# Editing a nanobody against a Roseomonas phage tail assembly chaperone

Target sequence: MHDDDAILDVDVIEEIPPKRINFPAIEFAGKKYDRLVLRSPTAQALDEAEAKSVQSTSIAGAVHLIHRVSGLPLGVCLQLDPRVLHLAGAYFERFTPPAPKAGGDA

Starting nanobody sequence: QVQLVESGGGLVQAGGSLRLSCAASGSTLTIHIGGWYRQAPGKQRELVATILSDGSTYYADSVKGRFTISRDNAKNTVYLQMNSLKPEDTAVYYCRHLIKYRGPLDYYWGQGTQVTVSS

The two are predicted to dock like this:
Amino acid sequence: MHDDDAILDVDVIEEIPPKRINFPAIEFAGKKYDRLVLRSPTAQALDEAEAKSVQSTSIAGAVHLIHRVSGLPLGVCLQLDPRVLHLAGAYFERFTPPAPKAGGDA
Amino acid sequence: QVQLVESGGGLVQAGGSLRLSCAASGSTLTIHIGGWYRQAPGKQRELVATILSDGSTYYADSVKGRFTISRDNAKNTVYLQMNSLKPEDTAVYYCRHLIKYRGPLDYYWGQGTQVTVSS
């Protein structure tokens, strides 16, 4: 049996599907918004959101990241329910590395 | 218990200025998003301006360059400086803040203050 001996250690990145979050309508600029769709953020968007979280609060970072990945106007993102911010945060955590375990694997 | 107290509304001639204040009462609170909204008779309430705890701001297109939102964190107060006022700015102005205070993060509203701009 001859198999692929040239590559012995392969990591596969699982695709994470987009997430839709529904919410009570927000009126902005003559339009109503009642949903958003989050997609995989780029490394740049994550870095920008992290910078805002360090300089300000995690709320500022979350608002920025949602704006970048959902296409919602910033004015809508600034009015989102805190529970929407929480659900979005949980989705985005899937794209950050897990925290290191207690010192075992430097 | 968080309460938002607005002040500074009134009657002003076109081209004039007003400064609105919104003080949040309560010890040990954080205003994550400070905001001002307005509602003219027969119209829907609209966002005017917001300010985050890092001082970054957002303005509706209709007020850019004329209105300035600011905050004094030591006083838990958010301000709206309104310059070059127009009759179209006539509305009840409300502050609305996203606040963390002892309980869950939530929005709080002020009572509203009337701004009337005469031509």

The target is a phage tail assembly chaperone protein (E, or 41 or 14) from Roseomonas, or possibly one domain of it. All structures and effects on binding described here are computed, not measured. Residues are numbered sequentially along each chain, without an antibody numbering scheme.

The site is largely helical. The nanobody's CDR1 and CDR2 loops meet the target's Ser56 to Ile59 stretch, while CDR2, CDR3 and the framework cover its Leu74 to Pro82 stretch. Each variant carries one edit to the nanobody and is compared with the baseline, the best design so far.

## The loops around target Ser56 and Ile59

Ile33Glu, in CDR1, is expected to reduce affinity greatly. Isoleucine rests against target Ile59, whereas the glutamate variant cannot be placed reliably on the target. Burying a charge against a hydrophobic side chain is probably costly.

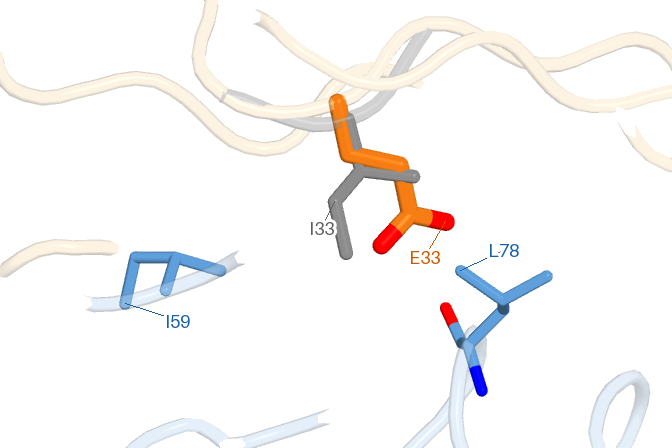
Ile33Glu, laid onto the earlier design's pose, with the old side chain in gray, the new one in orange, and target Ile59 and Leu78 in blue. Only one of the repeated predictions is pictured each time, with dashes for its possible hydrogen bonds; the text follows the consensus of the predictions, so the two can differ.

Leu105Asn, in CDR3, ranks about level with the baseline and is not kept. Leucine touches target Ile59 and Pro82, and asparagine retains only Pro82. This position's contact with Ile59 therefore seems dispensable.

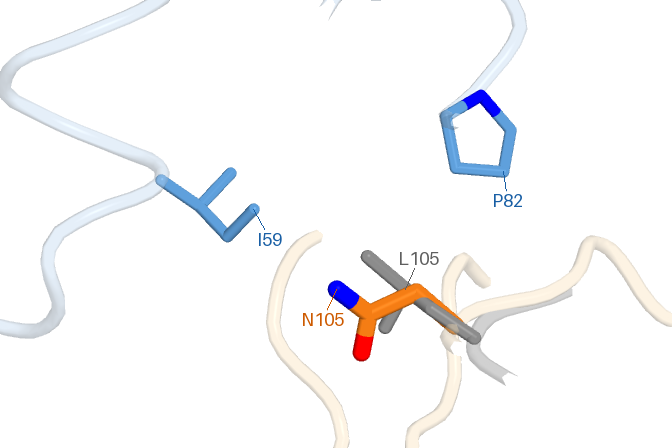
Leu105Asn with target Ile59 and Pro82.

Asp54Leu, in CDR2, brings a large predicted loss. Aspartate lies against target Ser56 and shares a backbone hydrogen bond with it, but with leucine no dependable binding mode emerges. This polar part of the site may suit a hydrocarbon side chain poorly.

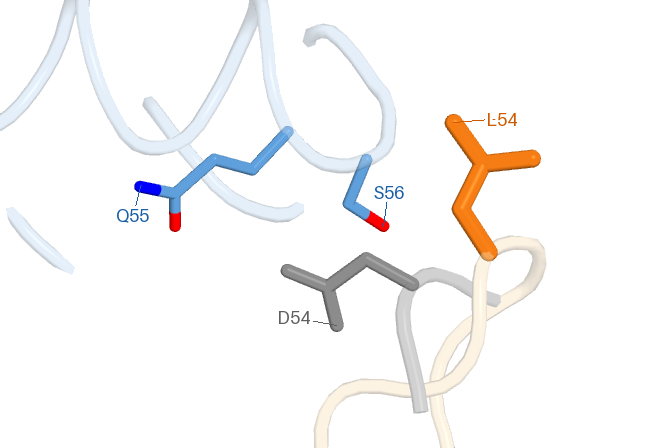
Asp54Leu with target Gln55 and Ser56.

Ile33Pro ranks far lower, so the starting design remains the baseline. Where isoleucine meets target Ile59, proline leaves the whole arrangement uncertain. Its ring has less reach and constrains the backbone, either of which could spoil the fit.

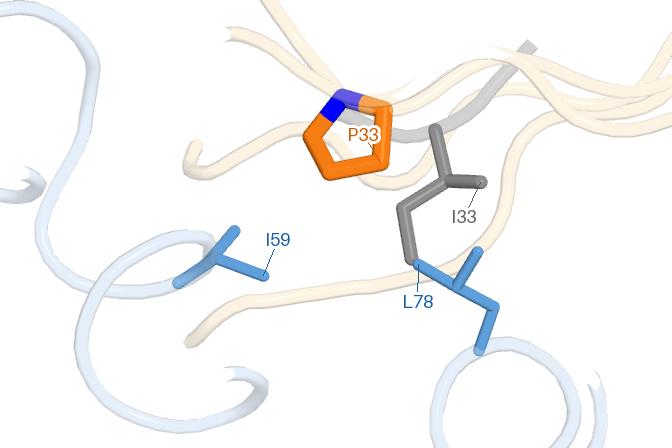
Ile33Pro with target Ile59 and Leu78.

## The CDR2 face

Tyr58Phe gives a predicted gain and becomes the baseline. Both rings sit against target Phe28, Leu74, Gly75 and Leu78, so the nonpolar patch may simply prefer a ring without a hydroxyl. Elsewhere, the hydrogen bond from nanobody Ser53 to target Ser56 disappears.

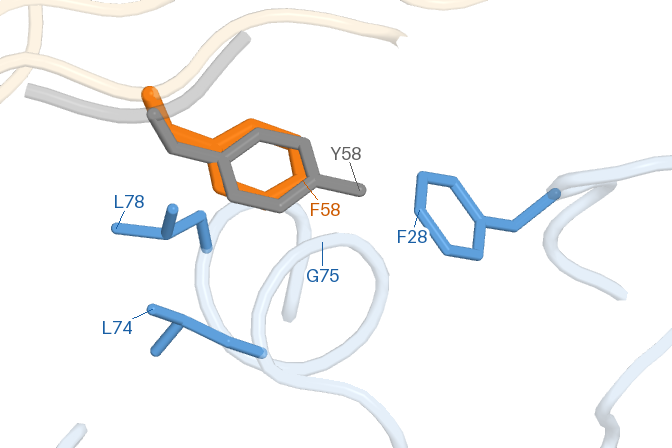
Tyr58Phe with target Phe28, Leu74, Gly75 and Leu78.

Ser53Phe is expected to enhance affinity greatly and is carried forward with Phe58. Serine now only grazes target Ser56 and Thr57, while phenylalanine settles against Thr57. In addition, nanobody His32 gains a hydrogen bond to target Thr57, and nanobody Asp54 now touches and hydrogen-bonds to target Gln55. The ring plausibly fills spare space and helps seat its neighbors.

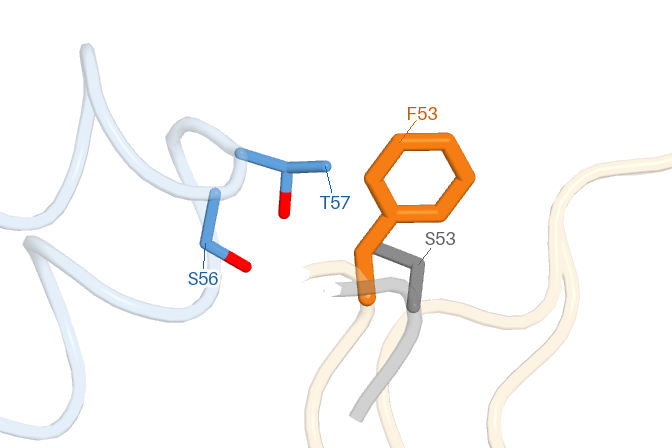
Ser53Phe with target Ser56 and Thr57.

## CDR1 and CDR3 over target Ile59, Leu78 and Pro82

Ile33Thr ranks far below this new baseline, in which isoleucine contacts both target Ile59 and Leu78. The threonine variant yields no trustworthy complex. Threonine branches as isoleucine does, but is probably too short and polar to replace it.

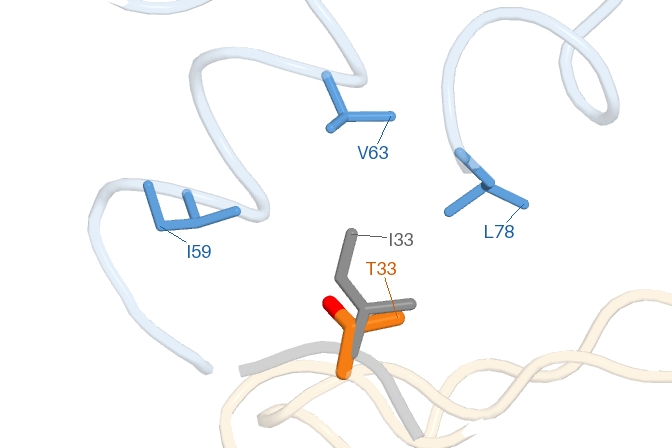
Ile33Thr, laid onto the earlier design's pose, with target Ile59, Val63 and Leu78.

With Asp106Leu, in CDR3, the predicted loss is large. Aspartate only brushes target Pro82, and leucine makes no lasting contact with the target. These contacts do not explain so large an effect.

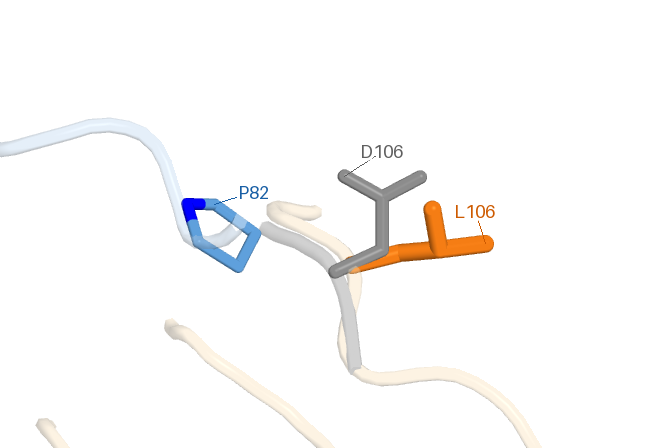
Asp106Leu with target Pro82.

Ile33Tyr is expected to reduce affinity sharply. Tyrosine keeps target Leu78 and trades Ile59 for Val63. Meanwhile, nanobody Tyr37 loses its hydrogen bond to target Gln79, Asp54 its backbone hydrogen bond with target Ser56, and Leu98 its contact with target Pro82. Such scattered losses suggest that the bulky ring shifts the whole nanobody.

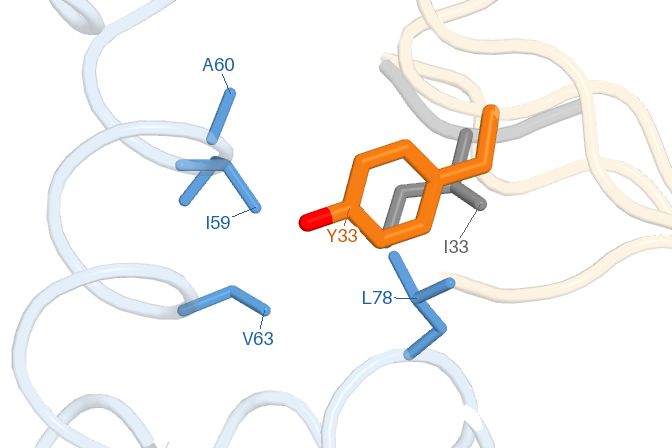
Ile33Tyr with target Ile59, Ala60, Val63 and Leu78.

Leu98Ile, in CDR3, ranks far lower, leaving the baseline unchanged. Leucine leans on target Pro82, but its isomer gives no reliable placement. Since the two are alike in size and hydrophobicity, the position of the branch probably matters.

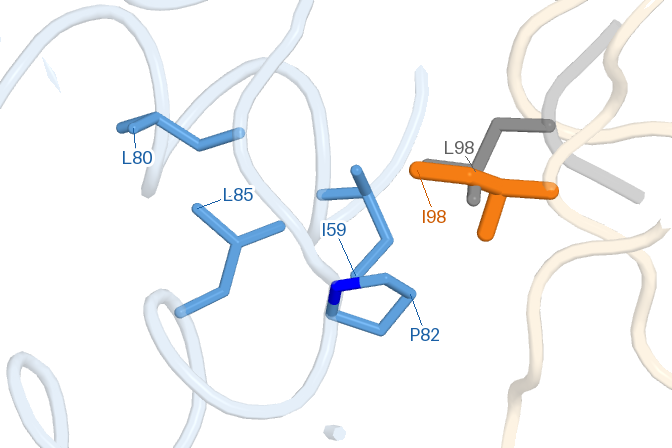
Leu98Ile with target Ile59, Leu80, Pro82 and Leu85.

## The rim of the interface

Ser56Asp, in the nanobody's CDR2, ranks higher and joins the baseline. Serine scarcely reaches target Lys52 and Gln55, whereas aspartate forms a salt bridge with Lys52. Nanobody Asp54 gains a salt bridge to the same lysine, so charge pairing is the likely source of the predicted gain.

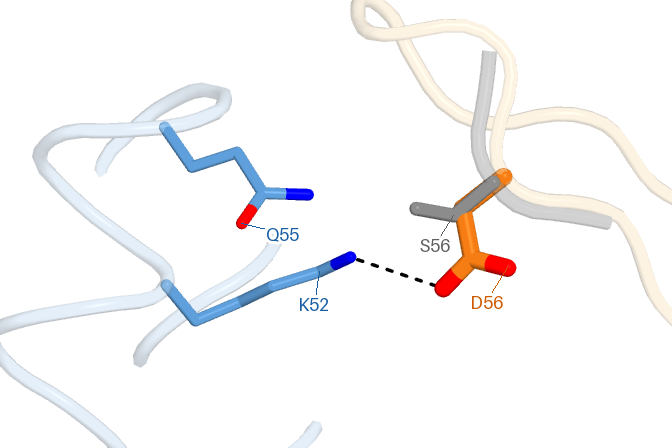
Nanobody Ser56Asp with target Lys52 and Gln55.

Pro104Ser, in CDR3, leaves predicted affinity essentially unchanged and is not adopted. Neither residue holds a contact with the target, and the loop appears not to need proline's rigidity here.

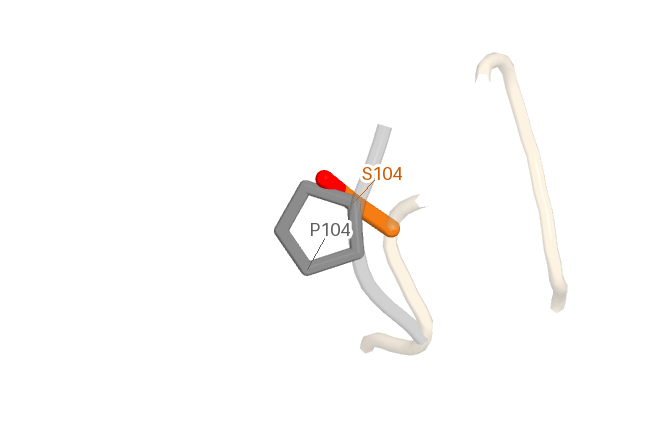
Pro104Ser, with no target residue close enough to be drawn.

Thr28Ile, in CDR1, ranks about the same as the baseline, which stays in place. Neither threonine nor isoleucine engages the target consistently, so the added hydrophobic surface presumably has nothing to cover.

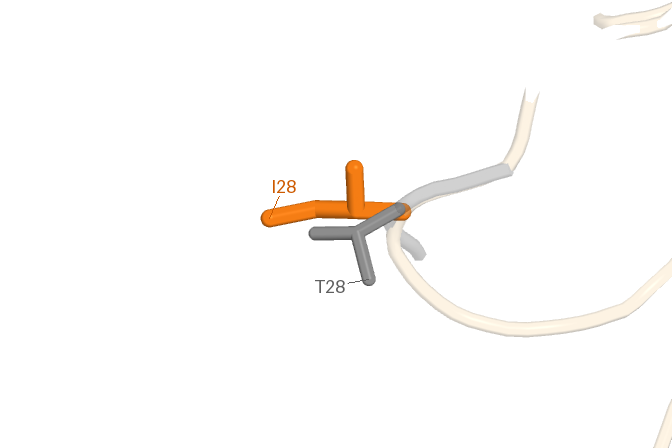
Thr28Ile, with no target residue near enough to show.

Gly103Arg, in CDR3, is expected to reduce affinity and is set aside. Contacts offer no explanation, as neither residue has a stable partner on the target. The loop might depend on glycine's flexibility or tolerate the added charge poorly.

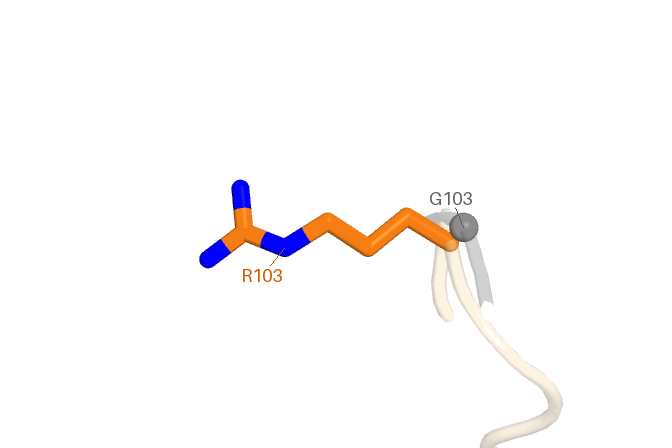
Gly103Arg, with no target residue within drawing range.

## CDR2 beside target Lys52

Asp56Arg produces a large predicted loss. Aspartate pairs with target Lys52, while the arginine variant has no convincing docked arrangement. Repulsion between like charges would fit the order seen at this position: aspartate above serine, and arginine far below aspartate.

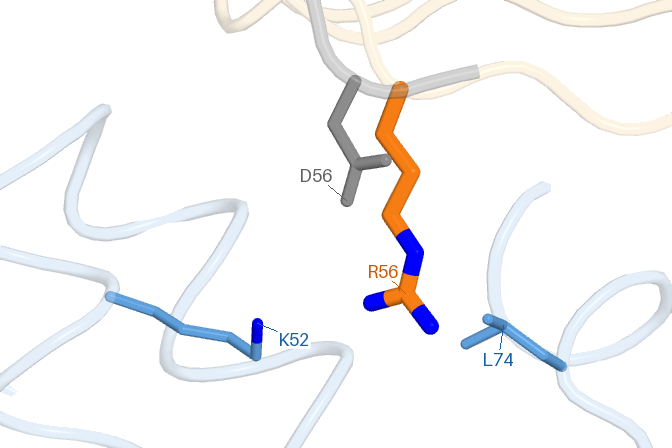
Asp56Arg with target Lys52 and Leu74.

Leu52Phe ranks far lower and is not kept. Leucine only skims target Lys52, Ser56, Ala60 and Leu78, while phenylalanine presses against Lys52, Ala60 and Leu78. Nanobody Thr50 also gains contact with target Leu78, and Phe53 gains contact and a backbone hydrogen bond with target Ser56. However, the hydrogen bonds from nanobody Tyr37 to target Gln79 and from Asp54 to target Gln55 vanish, as does the contact of Leu98 with target Pro82. Tighter local packing seems to come at the expense of the wider fit.

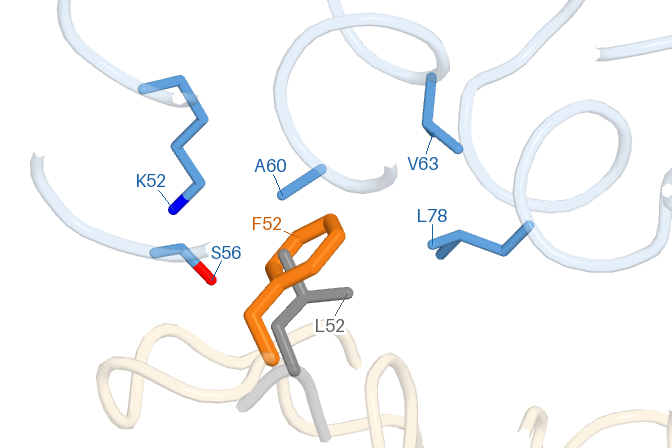
Leu52Phe with target Lys52, Ser56, Ala60, Val63 and Leu78.

## The whole interface

The best design combines Ser53Phe, Ser56Asp and Tyr58Phe. It ranks far higher than the starting nanobody, and its interface is predicted with confidence.

Final nanobody sequence: QVQLVESGGGLVQAGGSLRLSCAASGSTLTIHIGGWYRQAPGKQRELVATILFDGDTFYADSVKGRFTISRDNAKNTVYLQMNSLKPEDTAVYYCRHLIKYRGPLDYYWGQGTQVTVSS

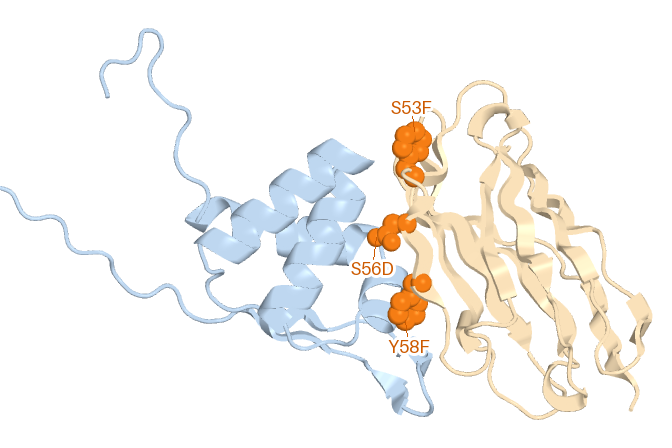
The whole final complex, with the target in pale blue, the nanobody in pale orange, and the side chains that differ from the start as orange spheres.

The predictions favor a binder with a closely fitted hydrophobic center: Ile33 against target Ile59 and Leu78, Leu98 against target Pro82, and Phe58 on the patch around target Phe28 and Leu74. Beside that center, they favor Phe53 over target Thr57 and aspartates at binder positions 54 and 56 facing target Lys52. Hydrogen bonds from binder His32 to target Thr57, Tyr37 to target Gln79, and Tyr107 to the backbone of target Gln79 and Leu80 complete the modelled interface, though no variant tests those binder positions.

The predictions argue against charge, polarity, proline or a bulky ring at binder position 33, and against phenylalanine at 52, leucine at 54, a positive charge at 56 and altered branching at 98. Positions 28, 104 and 105 tolerate the edits tried, without benefit. Having little contact does not make a position free to change, however: the predictions also favor keeping the binder's Gly103 and Asp106.